The site on this target, a HigB family toxin from a type II toxin-antitoxin system of Pseudanabaena, posed a problem of mixed chemistry. Its strands and neighboring loops set aliphatic side chains among acidic and basic ones, so a binder had to cover greasy surface while leaving nearby charges with either a partner or water.

Target sequence: MNIIFSRKLENFYANHPKSKNLLRSWSKRIQNISPKHFVELREFFQQADQVGELTVFNIGSNYRLIAQIDYESQKIIIREVLPHKEYERSKWKKQ

Starting nanobody: EVQLVESGGGVVQPGGSLRLSCVASRIIYNLLLVAWYRQTPGNQRDWLATITGDGNTYYADSVKGRFTVSRDNAKNTVYLQMNSLRPEDTALYYCRDVLRRYWGQGTLVTVSS

Here is the predicted structure of the unmutated complex.
Amino acid sequence: MNIIFSRKLENFYANHPKSKNLLRSWSKRIQNISPKHFVELREFFQQADQVGELTVFNIGSNYRLIAQIDYESQKIIIREVLPHKEYERSKWKKQ
Amino acid sequence: EVQLVESGGGVVQPGGSLRLSCVASRIIYNLLLVAWYRQTPGNQRDWLATITGDGNTYYADSVKGRFTVSRDNAKNTVYLQMNSLRPEDTALYYCRDVLRRYWGQGTLVTVSS
């Protein structure tokens, strides 16, 4: 699948260096698969969760990646990357 | 154990409004990715709305334009504002912490004339 807004991955691991190899591995795997729907996606990402039009990926145990997937166009749009255990109220305050 | 607590359900007439609230039982937990669902007897939970950590919002077509999801960072609370309520909106409403995969207990909304 084609990754849209891949710069969000780079911006995240610039501030979270331990996520870099995990996100690069995720990106490579995403680019090398062509699932037609969510059930097929889960064959590659067994922990993936579908929440309406969003898909949530586990990036190791400590990070989550939120995306929108257009299966027909084979596009995956990065929305957010979050630290699972260390997301702080300070991010909410900046909003 | 962390629990999610929904509140604000009740009985309203068609065309009425309600605001539901979702808060974690332990105040130190941030609600980073929250989705609202509803369930009628004998059916699966239907997704309604999602709010992300960056404040982006997403809605099911069935509620778009009538329901608004929001958050108050000072209170660590997520809201579902429901306007122009219809009898078919009668359901048990749940919030879900998507990152932690926790469900609330549900709050009942009844829309009847």

All structures and effects described here came from a structure prediction model and may not reflect real binding. Residues are numbered sequentially along each chain, without an antibody numbering scheme. Each mutant was built on and compared with the template, meaning the best design up to that point.

## Mutant 1: position 33

The first mutation was L to V at position 33 in CDR1, where the leucine rested on target I66. The valine mutant was predicted to bind far more avidly than the starting design and became the template. V33 kept the I66 contact, while binder L99 gained a backbone hydrogen bond to target R64 and binder R101 a salt bridge to target D49. The shorter side chain may have let CDR3 settle more closely.

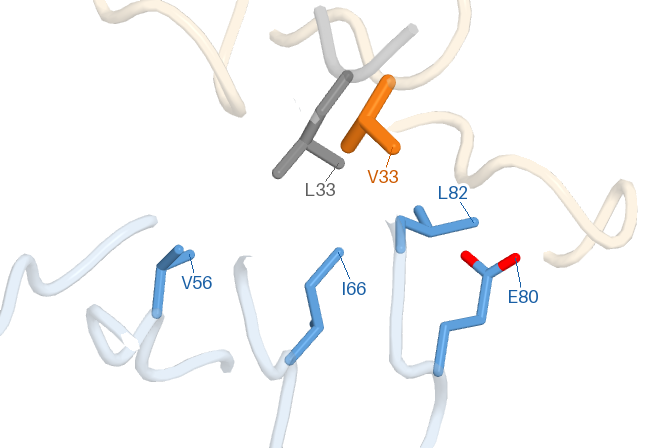
L to V at position 33 near target V56, I66, E80 and L82, with the old side chain gray, the new one orange and target residues blue. The close-ups each come from a single predicted structure, whose polar contacts are dashed; a bond that most other predictions lack is treated as absent in the text.

## Mutant 2: position 54

The mutation was D to N at position 54 in CDR2. The aspartate lay against target E80 and made a backbone hydrogen bond to it, despite their like charges. The predicted effect on binding was strongly detrimental. N54 still hydrogen bonded to E80, but the pose shifted, and binder L99 and R100 lost their bonds to target R64 and H84. Any relief of repulsion was apparently outweighed by the disturbance to CDR3.

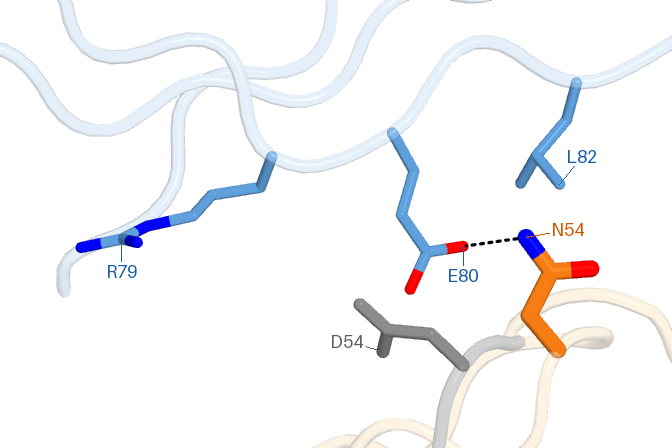
D to N at position 54, with target R79, E80 and L82.

## Mutant 3: position 27

CDR1 received I to F at position 27, a residue with no stable hold on the target. Modelled binding was essentially unaffected, and the template stayed. The phenylalanine found no lasting partner either, suggesting that this position lay outside the working interface.

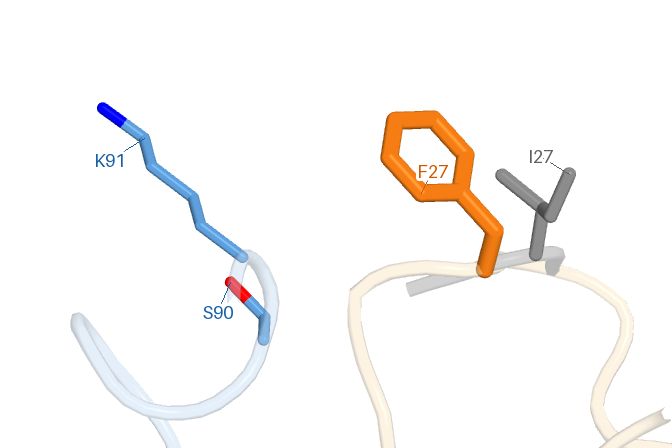
I to F at position 27, with target S90 and K91.

## Mutant 4: position 53

This mutant carried G to V at position 53 in CDR2, where the glycine made a backbone hydrogen bond to target E80. Predicted affinity fell sharply relative to the template. The valine kept that bond and reached target L82, while binder T50 and T52 gained contact with target L54 and E80, respectively. These contacts did not explain the drop.

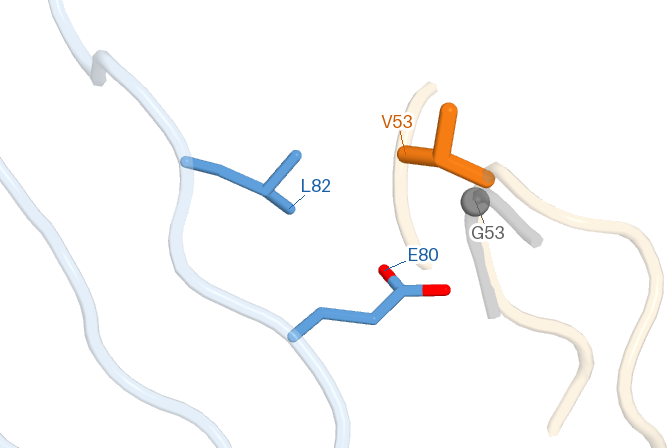
G to V at position 53, with target E80 and L82.

## Mutant 5: positions 29 and 100

Y to F at position 29 in CDR1 was paired with R to Y at position 100 in CDR3. Y29 had no consistent partner, and R100 hydrogen bonded to the backbone of target H84. The computed outcome for target engagement was a large loss. F29 remained unengaged, while Y100 lay against H84 and bonded to the backbone of target K85. The pose moved and binder L99 lost its bond to target R64, a plausible cost that could not be assigned to either mutation alone.

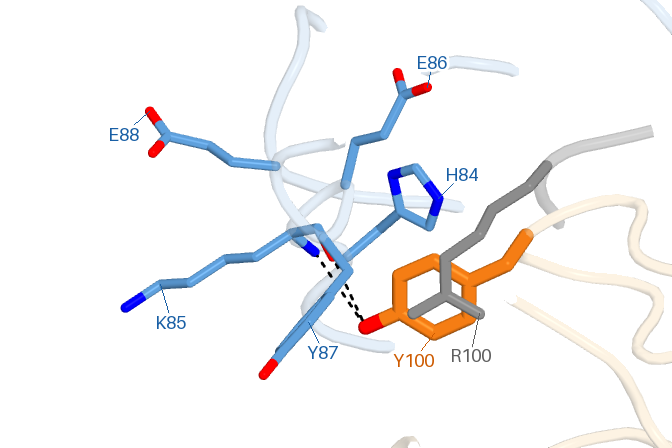
R to Y at position 100, with target H84, K85, E86, Y87 and E88.

## Mutant 6: positions 98 and 101

CDR3 received V to L at position 98 and R to D at position 101. V98 touched target V51. R101 formed a salt bridge with target D49 and hydrogen bonds with N58 and the Q47 backbone, though it sat near the target's positive R64. This mutant was expected to bind far less avidly than the template. L98 still touched V51 and binder L99 gained a backbone bond to target H84, but D101 held nothing steadily. Losing the arginine's network and placing an acid near D49 seemed the likelier cause, although neither mutation was tested alone.

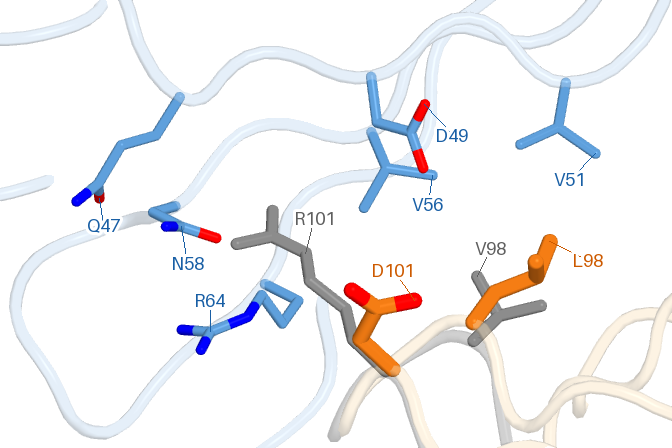
R to D at position 101 and V to L at position 98, with target Q47, D49, V51, V56, N58 and R64.

## Mutant 7: positions 96 and 98

The mutations were R to I at position 96 and V to H at position 98, replacing CDR3 residues that paired with target D49 and touched target V51, respectively. Their predicted effect on binding was severely detrimental. The binder could not be placed reliably, so no new contacts could be read. Removing a salt bridge and putting a polar ring beside a greasy residue could both have contributed.

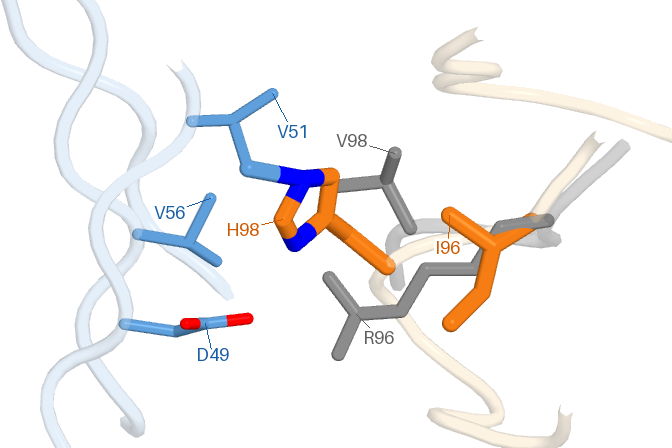
V to H at position 98 and R to I at position 96, with target D49, V51 and V56.

## Mutant 8: position 28

In CDR1, I to K at position 28 replaced a side chain lying against target W92. Under this mutation, predicted binding was about the same, and the template was retained. The lysine only grazed target R89, while binder Y29 picked up target E86. The W92 contact appeared to be dispensable or easily offset.

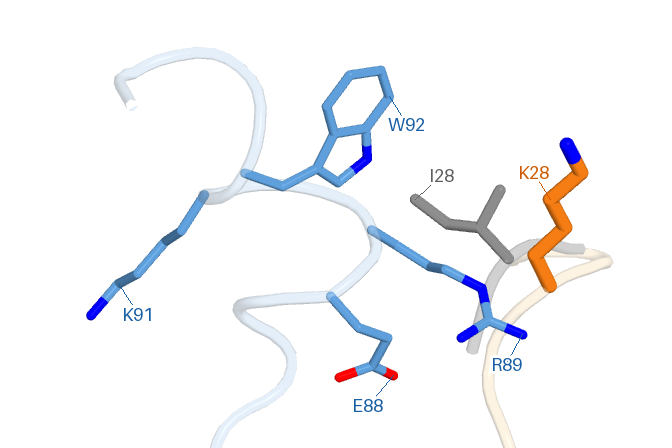
I to K at position 28, with target E88, R89, K91 and W92.

## Mutant 9: position 52

This mutant had T to L at position 52 in CDR2, where the template's threonine only brushed target L54 and E80. Computed affinity increased, and the mutant became the template, now carrying V33 and L52. The leucine packed against target I66 and E80. Its longer, nonpolar side chain probably filled space that threonine had left open, joining binder V33 on I66.

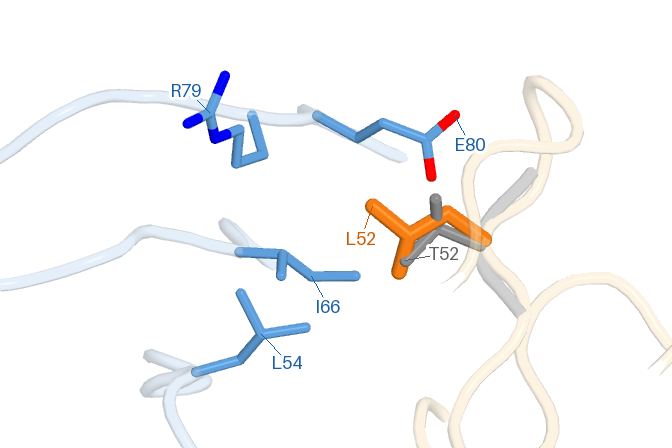
T to L at position 52, with target L54, I66, R79 and E80.

## Mutant 10: positions 28 and 52

I to H at position 28 came with L to H at position 52. In the new template, I28 lay against target E88 and shared a backbone hydrogen bond with it, while L52 covered target I66 and E80. The modelled outcome for engagement was a heavy loss. H28 had no lasting contact. H52 kept the packing and hydrogen bonded to E80, but binder G53 and D54 lost their backbone bonds to that glutamate. The histidine may have displaced the loop's hold on E80, though its effect was not isolated.

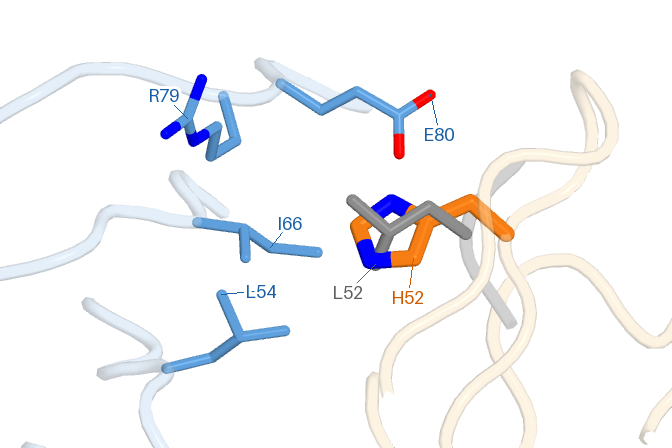
L to H at position 52, with target L54, I66, R79 and E80.

## Mutant 11: positions 53 and 99

The mutations were G to R at position 53 and L to Y at position 99. G53 bonded through its backbone to target E80, and L99 did so to target R64 while packing against R64 and L82. The mutant was predicted to bind less avidly than the template. All these contacts persisted, and R53 also reached L82. Crowding around L82 was possible, but the contacts gave no clear explanation.

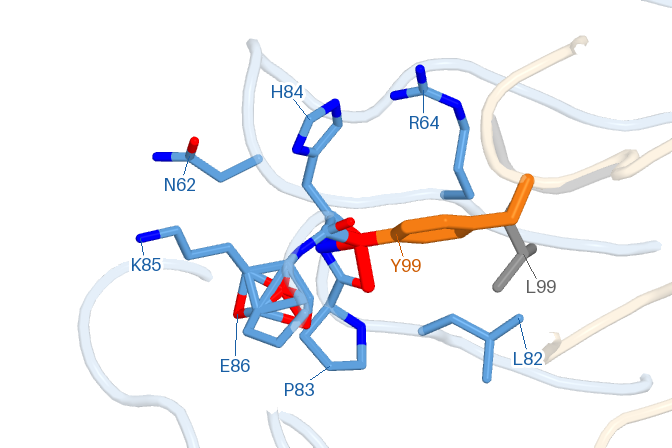
L to Y at position 99, with target R64, L82, P83 and H84 among the residues drawn.

## Mutant 12: position 29

The mutation was Y to V at position 29, where the tyrosine now rested on target E86. Its computed effect on binding was detrimental. V29 made no steady contact, and binder L99 gained target I66 but lost its bond to target R64. The cost may therefore have arisen partly in CDR3, away from the mutation.

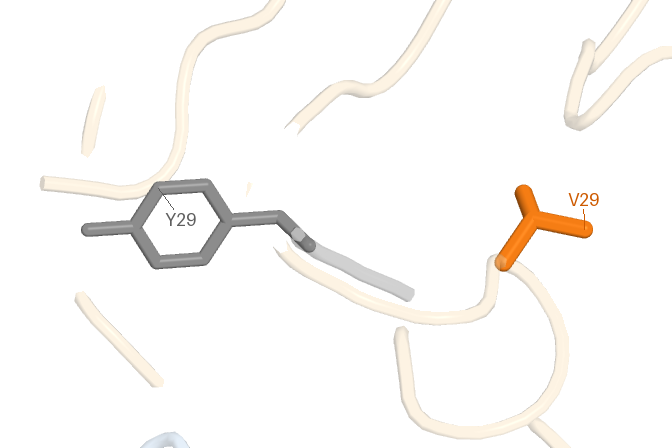
Y to V at position 29, with the old binder laid onto the new pose and no target residue close enough to draw.

## Mutant 13: position 99

CDR3 received L to N at position 99, replacing the leucine that lay across target R64 and L82 and made a backbone bond to R64. Predicted binding was much worse. The asparagine kept that bond and the L82 contact and added a hydrogen bond to the target P83 backbone, but no longer packed against R64. The new bond probably could not repay the loss of nonpolar cover over the arginine's aliphatic stem.

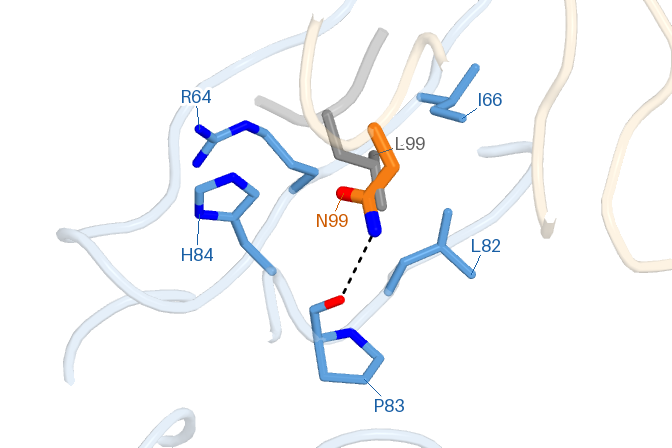
L to N at position 99, with target R64, I66, L82, P83 and H84.

## Mutant 14: position 28

I to V at position 28 shortened the residue that touched target E88 and bonded to its backbone. Modelled affinity was roughly maintained, and the template was unchanged. Valine still touched E88 but lacked the hydrogen bond. Together with the lysine mutant, this suggested that little depended on the particular contacts made here.

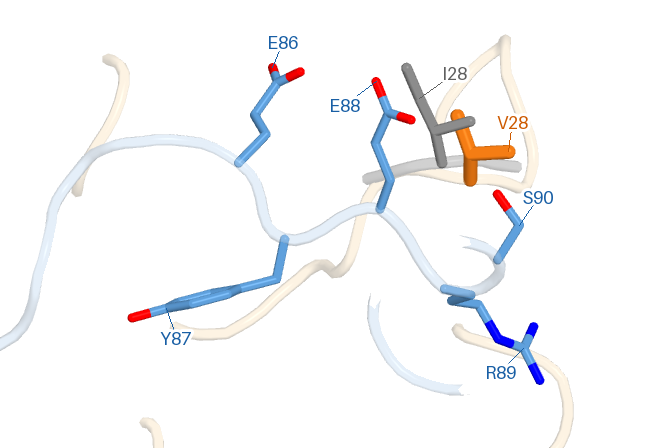
I to V at position 28, with target E86, Y87, E88, R89 and S90.

## Mutant 15: position 29

This mutant carried Y to N at position 29, replacing the ring that lay on target E86. The predicted outcome for engagement was no real change, and the template stayed. N29 touched target Y87 instead. An aromatic ring was apparently unnecessary, and asparagine may have fared better than valine because it still reached the target.

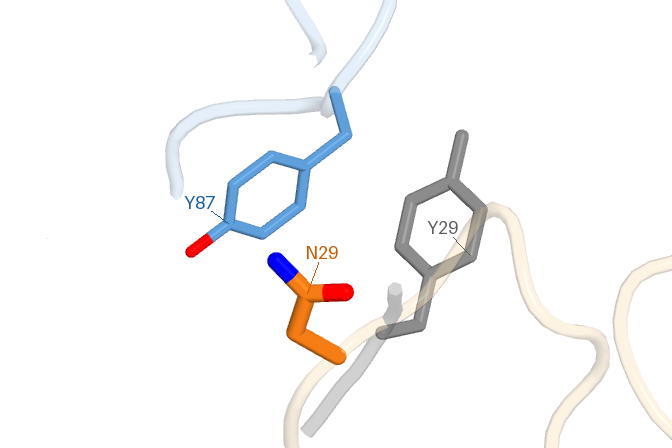
Y to N at position 29 near target Y87, with the old binder laid onto the new pose.

## Mutant 16: positions 29 and 33

Y to D at position 29 was combined with V to F at position 33, whose original residues touched target E86 and I66, respectively. The mutant was expected to bind much less avidly than the template. D29 found no stable partner, while F33 spread over target L54, V56 and I66. The pose shifted: binder G53 lost its bond to target E80, binder Y102 bonded to E86, and binder R100 approached the like charge of target R89. The bulky ring may have forced the move, consistent with valine outperforming leucine here, but an acid near E86 could also have contributed.

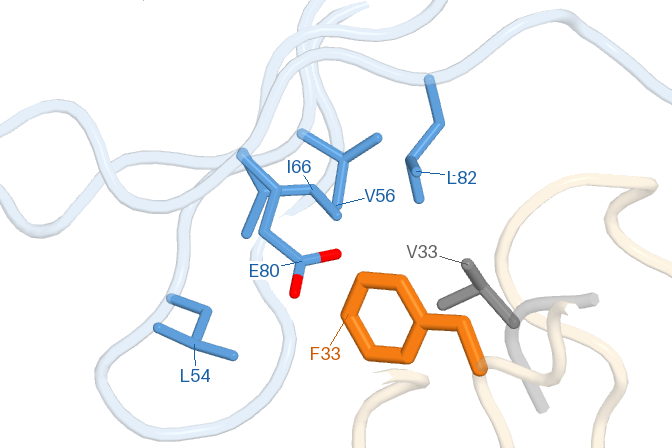
V to F at position 33, with target L54, V56, I66, E80 and L82.

## Mutant 17: positions 31 and 53

The mutations were L to Y at position 31 in CDR1 and G to V at position 53. L31 had no steady partner in this template, and G53 made its backbone bond to target E80. The predicted effect on binding was favorable, and both mutations were kept. Y31 lay on target L82 and P83, and V53 retained the bond while packing against E80 and L82. Binder L99 gained target I66, and binder D54 stopped packing on E80.

Fuller cover of L82 may explain the gain. However, V53 had fared badly in a template with T52 and L31, so it either depended on its new neighbors or was a cost that Y31 outweighed.

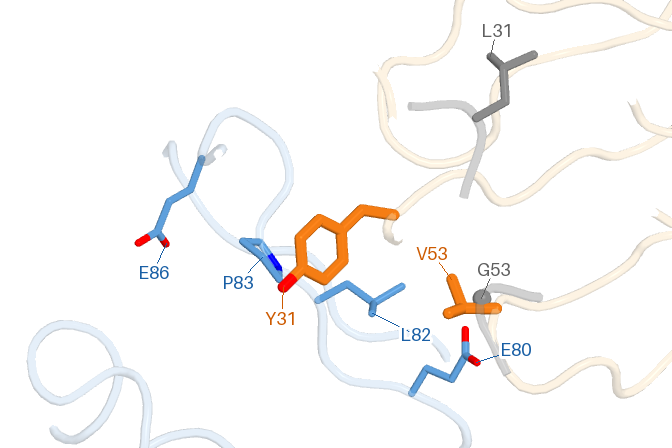
G to V at position 53 and L to Y at position 31, with target E80, L82, P83 and E86.

## What the target wanted

Mutant 17 was the best design overall, carrying Y31, V33, L52 and V53. It had a confidently modelled interface and was predicted to bind far better than the start.

Final sequence: EVQLVESGGGVVQPGGSLRLSCVASRIIYNYLVVAWYRQTPGNQRDWLATILVDGNTYYADSVKGRFTVSRDNAKNTVYLQMNSLRPEDTALYYCRDVLRRYWGQGTLVTVSS

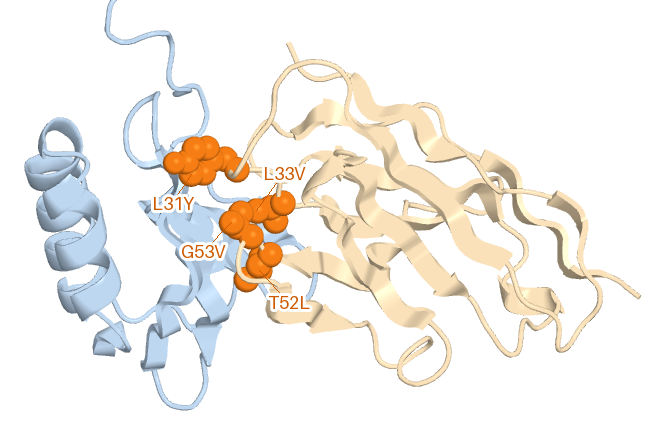
The final complex, with the target pale blue, the binder pale orange and side chains that differ from the start as orange spheres.

The predictions favored closely fitted nonpolar cover of target I66 and L82: a small branched residue at binder position 33, leucines at 52 and 99, and Y31 together with V53. Binder V98, W47 and Y58 covered the neighboring patch around target V51 and L54, although the last two were never varied.

Around this core, the favored designs kept binder R96 and R101 paired with target D49, R100 bonded to the target H84 backbone, and the backbone at 53 and 54 bonded to target E80. The arginines were only replaced in double mutants, so their individual worth remained uncertain. Positions 27 and 28 tolerated the single mutations tried, and 29 accepted asparagine but not valine.

The predictions argued against asparagine at 54 or 99 and, less conclusively, against bulk at 33, histidine at 52 and removal of the CDR3 arginines. A new hydrogen bond was generally a poor trade when it shifted the pose or cost existing packing and backbone bonds.